Scientist: The target is a GGDEF domain-containing protein from Deinococcus: MRRFRISRYPFKPRTPASRFEETHDISTGLLNRRSWARQFGIQHDGNETQLISLMNIDHLKRFDDVYGLPMGDQAVRLVASIASLHACMLGPYSQIYRVGGDEIVIVWPPLPVADVRHRAEAIRTAIESVGPGITMTVVTAQALSSDEPDILLARLRSLMAVTKSGGRNRSVLELGIQG

The starting design is a 66-residue minibinder: MIKLTEKEIKEIEKEAKKKVKEIKKQFKGLPPFFRKKIFKVIKKAYDELLKYLKKLKKKLKKKKKK

In silico complex, binder last:
């Protein structure tokens, strides 16, 4: 609807389309890796806790082999879509990032731990129910006041690696800062 | 703990409806077998969201006391 406004100028919008691509992944419409690194959504007053989930699509390349279709991008788009619907308080894509080819990060609004756990599991089971061969592993951790985006992502990836060693297609949440 | 207002819940519901429409359009070109499964999953997710928002509205009405 507000695509083009009638204008006396040639069709030369000077703006937002190029800024959208600078901050968003075009394929999924999610915020991109650069946005994660630069536009941290983590804000601390010292006493607040925020939960972050990293979602990794299991065996993405194998999915293409099983279906005989170039479904890799479609699988990522599907996960992005489902995550957006389940992350009901985040608005459209504003706190969901694609940080790798098969990696999506959700910055949850301040919710009870049980609600985040339930929502992460709901996303995992929703993806599992689409069809054979598509599953994902989800890890959730607390953002620490000392975290910067790259440090937090590295910690989430470490938790992901440990979680995958015990099996894929599950959702794990690490409560608090406990050894 | 963040508390959503009734206005914010309505805005989320409106945005969710718009998003479901956009998602269905995005996957409309897939073969029917995959499209039907995806639409079923999308509908289930949307219904769960609506159920959650209804629960929040109910909780807001009961929370006249702090």

Where do they meet?

Colleague: The binder lays two helices against a largely nonpolar patch formed by the target's Leu78, Ile82, Leu85, Ala126 and Val130, with Arg77, Ser81 and His86 alongside. Its N-terminus reaches the target loop around Pro110. Every structure here is computed, and every binding outcome is inferred from those structures rather than measured.

Scientist: With the starting design as the current lead, what does the binder swap Glu15Met do?

Colleague: Computed binding stays about level. This first-helix position makes no steady target contact as either glutamate or methionine, so the extra nonpolar surface finds no partner. The swap is not kept.

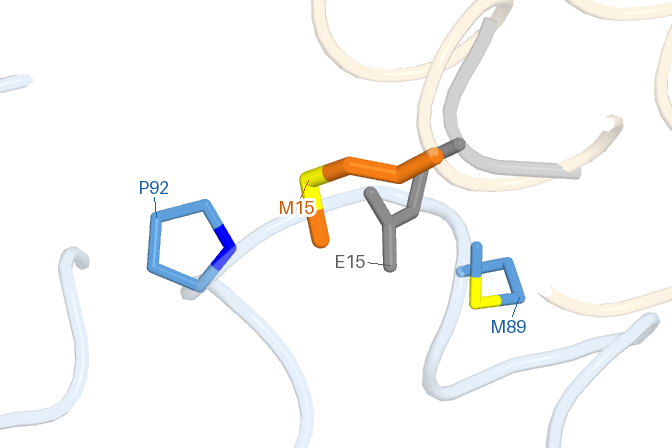
Glu15Met near the target's Met89 and Pro92, with the old side chain gray, the new one orange and target residues blue. In every panel, a dashed line is a polar contact in that particular model; the text follows the consensus of the predictions, so the two can differ.

Scientist: What about Phe34Met with Ile42Val?

Colleague: The pair is predicted to bind about equally well. Both sit in the second helix. Met34 keeps phenylalanine's contact with the target's Tyr67 and adds Phe63, while the shorter Val42 only grazes the target's Ile82 and Leu85, where isoleucine rests firmly. A gain and a loss may cancel, and neither swap is kept.

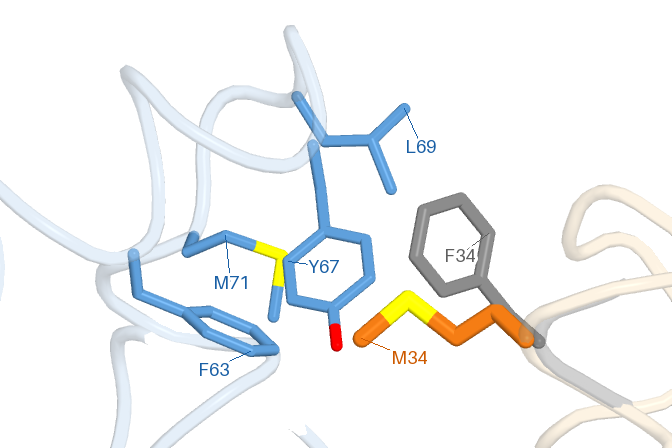
Phe34Met beside the target's Phe63, Tyr67, Leu69 and Met71.

Scientist: And Leu4Trp, in the N-terminal loop?

Colleague: The calculation has no real preference. Leucine has no lasting target contact, whereas tryptophan spreads over the target's Leu90, Gly91, Pro92 and Tyr93. Meanwhile, the binder's Phe34 leaves the target's Tyr67. The added contact brings no net benefit, so the current lead stands.

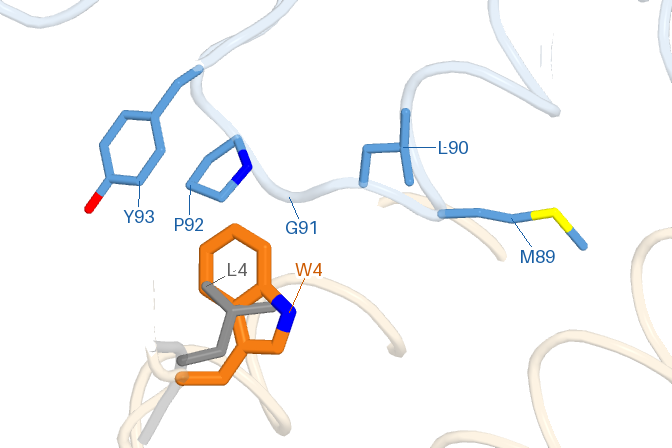
Leu4Trp with the target's stretch from Met89 to Tyr93.

Scientist: How do Ala45Asn and Leu49Tyr fare together?

Colleague: Computed binding goes down. In the second helix, Ala45 nestles against the target's Leu85 and His86; asparagine trades that packing for a hydrogen bond to His86. Position 49 moves from the target's Cys88 to Met89, and the binder's Val41 exchanges the target's Ile82 for Ser129. The larger side chains may nudge the helix out of place, though neither can be blamed alone. Both are dropped.

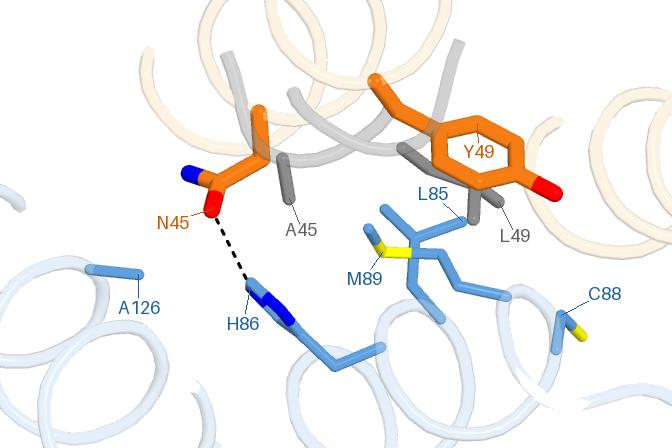
Ala45Asn and Leu49Tyr with the target's Leu85, His86, Cys88 and Met89.

Scientist: Next, Leu4Gln with Ile23Leu?

Colleague: That design is far less likely to bind, by the model, and is set aside. Position 4 still has no steady contact, and Leu23, in the first helix, meets the target's Ser81 and Leu85 just as isoleucine does. The binder's Ile42 loses the target's Ile82, but its Glu48 gains a salt bridge to Arg119 and its Tyr52 reaches Leu90. These contacts don't explain so large a fall.

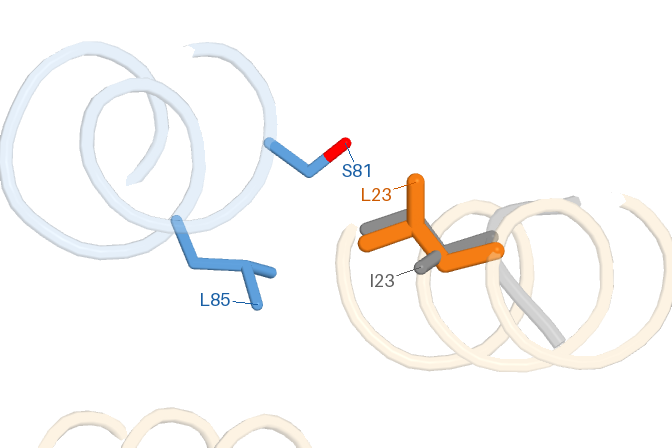
Ile23Leu beside the target's Ser81 and Leu85.

Scientist: What happens with Ile23Leu alone?

Colleague: It is predicted to diminish binding, though less than the pair. Here Leu23 keeps the target's Ser81 but loses Leu85, while the binder's Lys19 and Ile42 lose the target's Ser84 and Ile82, respectively. Leucine matches isoleucine in size but branches farther from the backbone, so shape probably matters here. Ile23 stays.

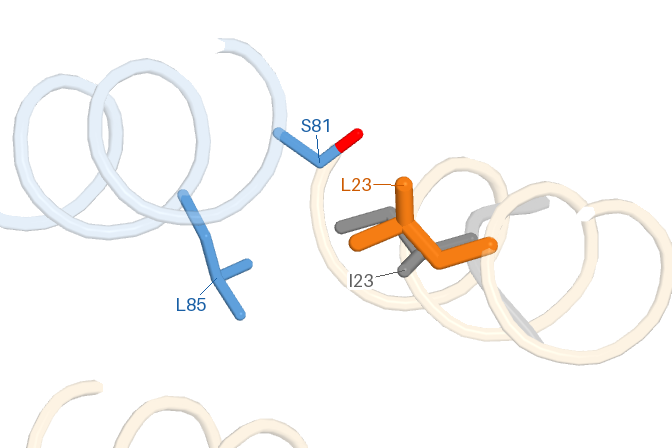
Ile23Leu on its own, with the target's Ser81 and Leu85.

Scientist: What comes of Val20Glu with Val41Pro?

Colleague: They are strongly disfavored by the calculation and are discarded. Val20 normally touches the target's Leu85, and Val41 sits among its Ile82, Ala126 and Val130. After the swaps, the model cannot place the binder reliably, so there are no new contacts to read. A charge against a greasy patch and a proline within a helix are both plausible causes.

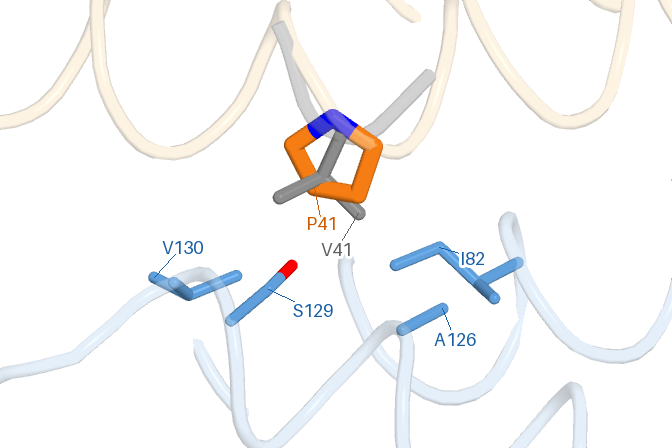
Val41Pro with the target's Ile82, Ala126, Ser129 and Val130.

Scientist: Does the charge reversal Glu48Lys matter?

Colleague: Computed binding hardly moves. On the second helix, glutamate only brushes the target's His86 and Ala122, and lysine only brushes Met89. The binder's Ala45 also loses the target's His86. Position 48 seems too peripheral for its charge to count, and Glu48 remains.

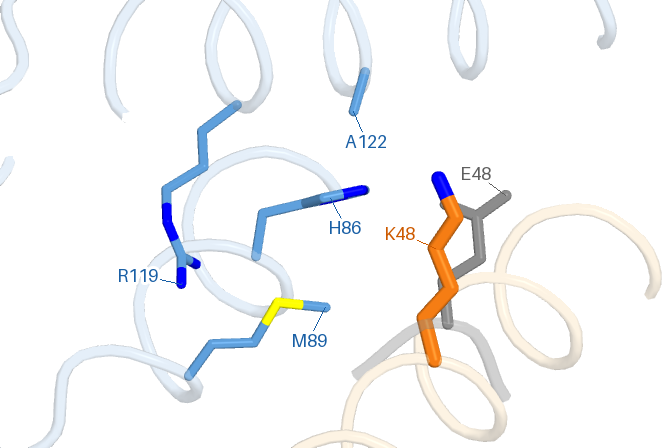
Glu48Lys near the target's His86, Met89, Arg119 and Ala122.

Scientist: And Lys19Phe, in the first helix?

Colleague: It is predicted to bind far better. Lysine lies against the target's Ser84 and Leu85; phenylalanine keeps both and adds Ser81. An uncharged ring probably covers this surface more effectively than a flexible, charged chain. The pose also shifts: the binder's Glu15 forms a salt bridge with the target's Arg8, and its Gln26 meets Phe11. Its Ile42 loses the target's Ile82, so that contact appears dispensable. This becomes the current lead.

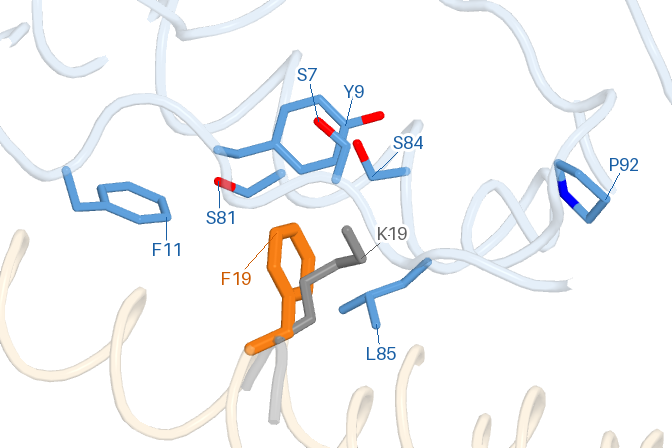
Lys19Phe with target residues including Tyr9, Phe11, Ser81, Ser84 and Leu85.

Scientist: On that background, what do Ile2Leu and Ala45Ser do?

Colleague: Computed binding goes up, and both join the current lead. In the N-terminal loop, Leu2 retains isoleucine's contacts with the target's Pro109 and Leu111 and adds Leu90 and Pro110. Ser45 hydrogen-bonds to the target's His86 while still packing against it and Leu85, which the larger asparagine does not manage. Either swap could supply the gain, which comes despite losing the recent contacts with the target's Arg8 and Phe11.

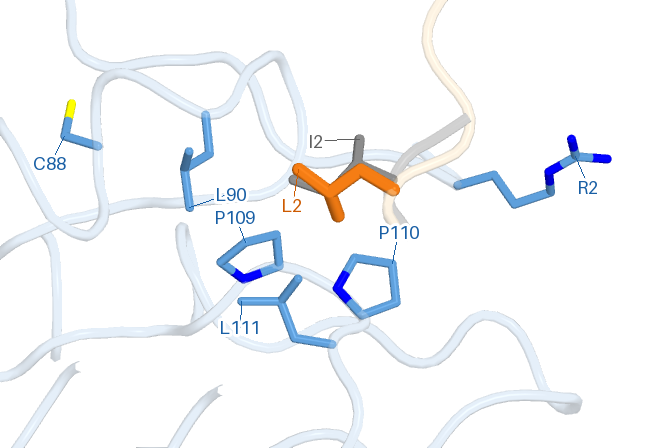
Ile2Leu with target residues including Leu90, Pro109, Pro110 and Leu111.

Scientist: How about Tyr52Leu with Lys55Arg, farther along the second helix?

Colleague: The design is about as likely to bind as the current lead, by the model. Position 52 leaves the target's Leu90 for Cys88 and Arg119. Arg55 forms a salt bridge with the target's Asp115, where lysine has no steady partner. The binder's Leu2 and Glu48 also gain hydrogen bonds, to the target's Pro110 backbone and His118. Such edge interactions may earn little because water competes for them. Neither swap is kept.

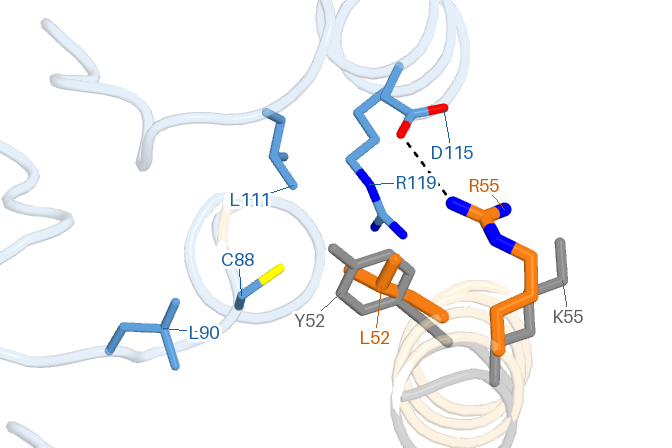
Tyr52Leu and Lys55Arg with the target's Cys88, Leu90, Asp115 and Arg119.

Scientist: What does Glu48Asp change?

Colleague: Predicted binding is essentially the same. Glutamate skims the target's His86 and Ala122, and the shorter aspartate skims only His86. As with lysine, little seems to depend on this side chain, so Glu48 stays.

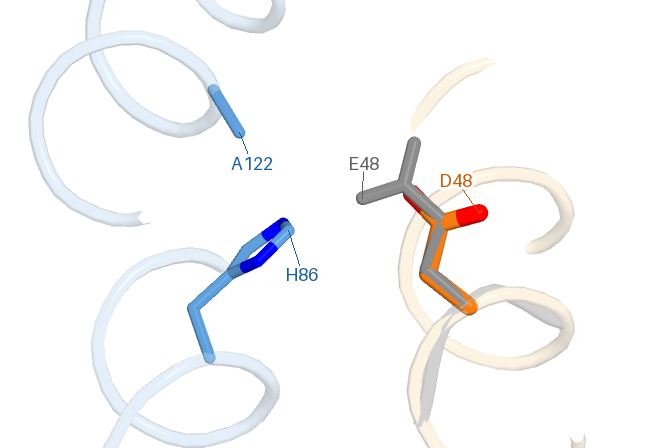
Glu48Asp near the target's His86 and Ala122.

Scientist: And Lys18Glu with Tyr46Phe?

Colleague: The calculation neither favors nor disfavors them. Position 18, in the first helix, has no steady target contact with either charge. Position 46, in the second, just grazes the target's Leu85 with or without its hydroxyl. The binder's Ile12 and Phe19 lose the target's Leu90 and Met89, respectively, at no evident cost. The current lead is unchanged.

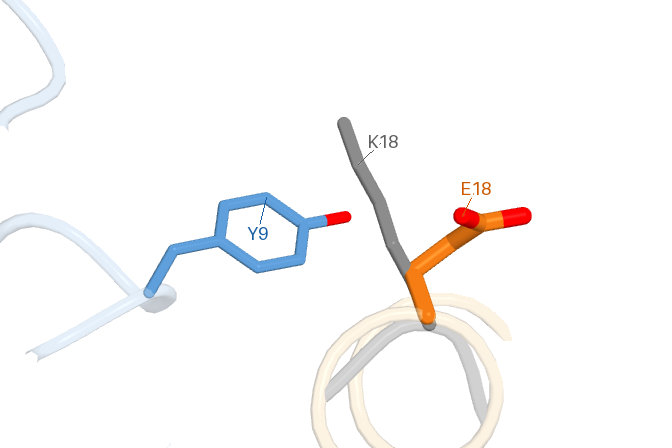
Lys18Glu near the target's Tyr9.

Scientist: Where does a step with Ile23Trp and Lys37Tyr end up?

Colleague: Computed binding goes down sharply, and both are dropped. Trp23 keeps isoleucine's contact with the target's Ser81 and extends to Arg77, while Tyr37 rests on the target's Val130 as lysine does. The binder's Gln26 loses Arg77, and its Leu2 and Ile12 lose the target's Pro110 and Leu90. The bulky tryptophan may unseat the first helix. That fits position 23's sensitivity to leucine, but Tyr37 could contribute too.

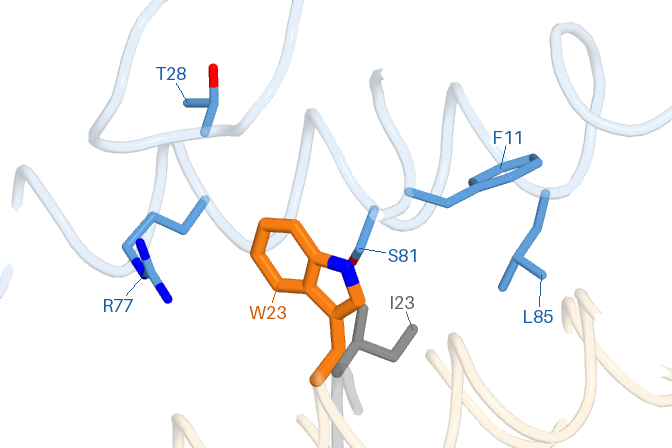
Ile23Trp with target residues including Arg77, Ser81 and Leu85.

Scientist: What about Glu11Asp with Glu22Trp?

Colleague: The pair is predicted to bind worse and is not kept. Neither first-helix glutamate has a steady target contact, nor does Asp11, but Trp22 reaches the target's Pro10. The binder's Phe34 gains the target's Phe63 and its Tyr52 gains Met89, while its Phe19 loses Met89 and its Gln26 loses Arg77. Tryptophan may disturb the seating, or aspartate may weaken the helix; this step cannot separate them.

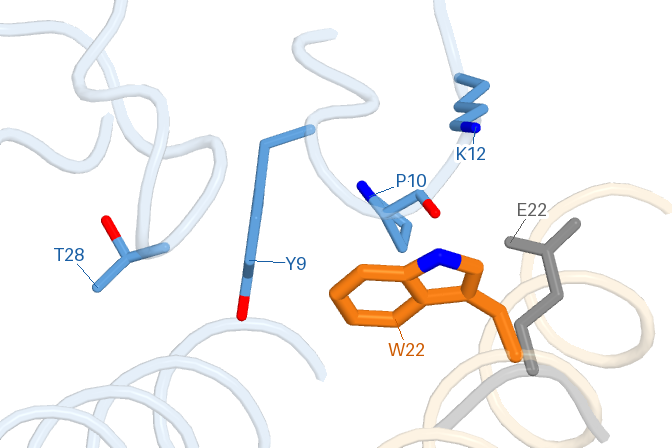
Glu22Trp with target residues including Tyr9, Pro10 and Lys12.

Scientist: Which design comes out best overall?

Colleague: The one carrying Ile2Leu, Lys19Phe and Ala45Ser, which has a confidently modelled interface and is predicted to bind far better than the start: MLKLTEKEIKEIEKEAKKFVKEIKKQFKGLPPFFRKKIFKVIKKSYDELLKYLKKLKKKLKKKKKK

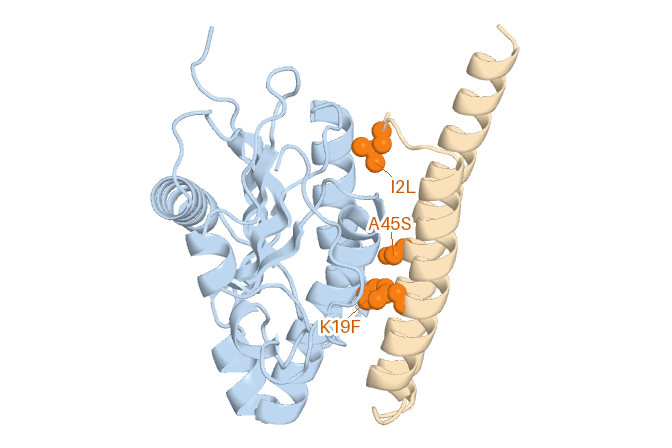
The final complex, with the target pale blue, the binder pale orange and the side chains that differ from the start as orange spheres.

Scientist: So what does this target want from a binder?

Colleague: The predictions favor close nonpolar packing along its helices. The clearest preference is for phenylalanine at binder position 19, over the target's Ser81, Ser84 and Leu85, with isoleucine at 23 beside it. The binder's Phe27, Ile38 and Val41 cover the target's Leu78, Ile82, Ala126 and Val130, and its Gln26 hydrogen-bonds to Gln74. Leucine at 2, against the target's Pro109 to Leu111 loop, and a small serine at 45, bonded to its His86, are favored as a pair.

The predictions argue against leucine at 23 and against several paired swaps: bulkier residues at 23 and 37 or at 45 and 49, aspartate at 11 with tryptophan at 22, and glutamate at 20 with proline at 41. Charge changes at 18 and 48 and extra contacts at the edges offer little computed benefit.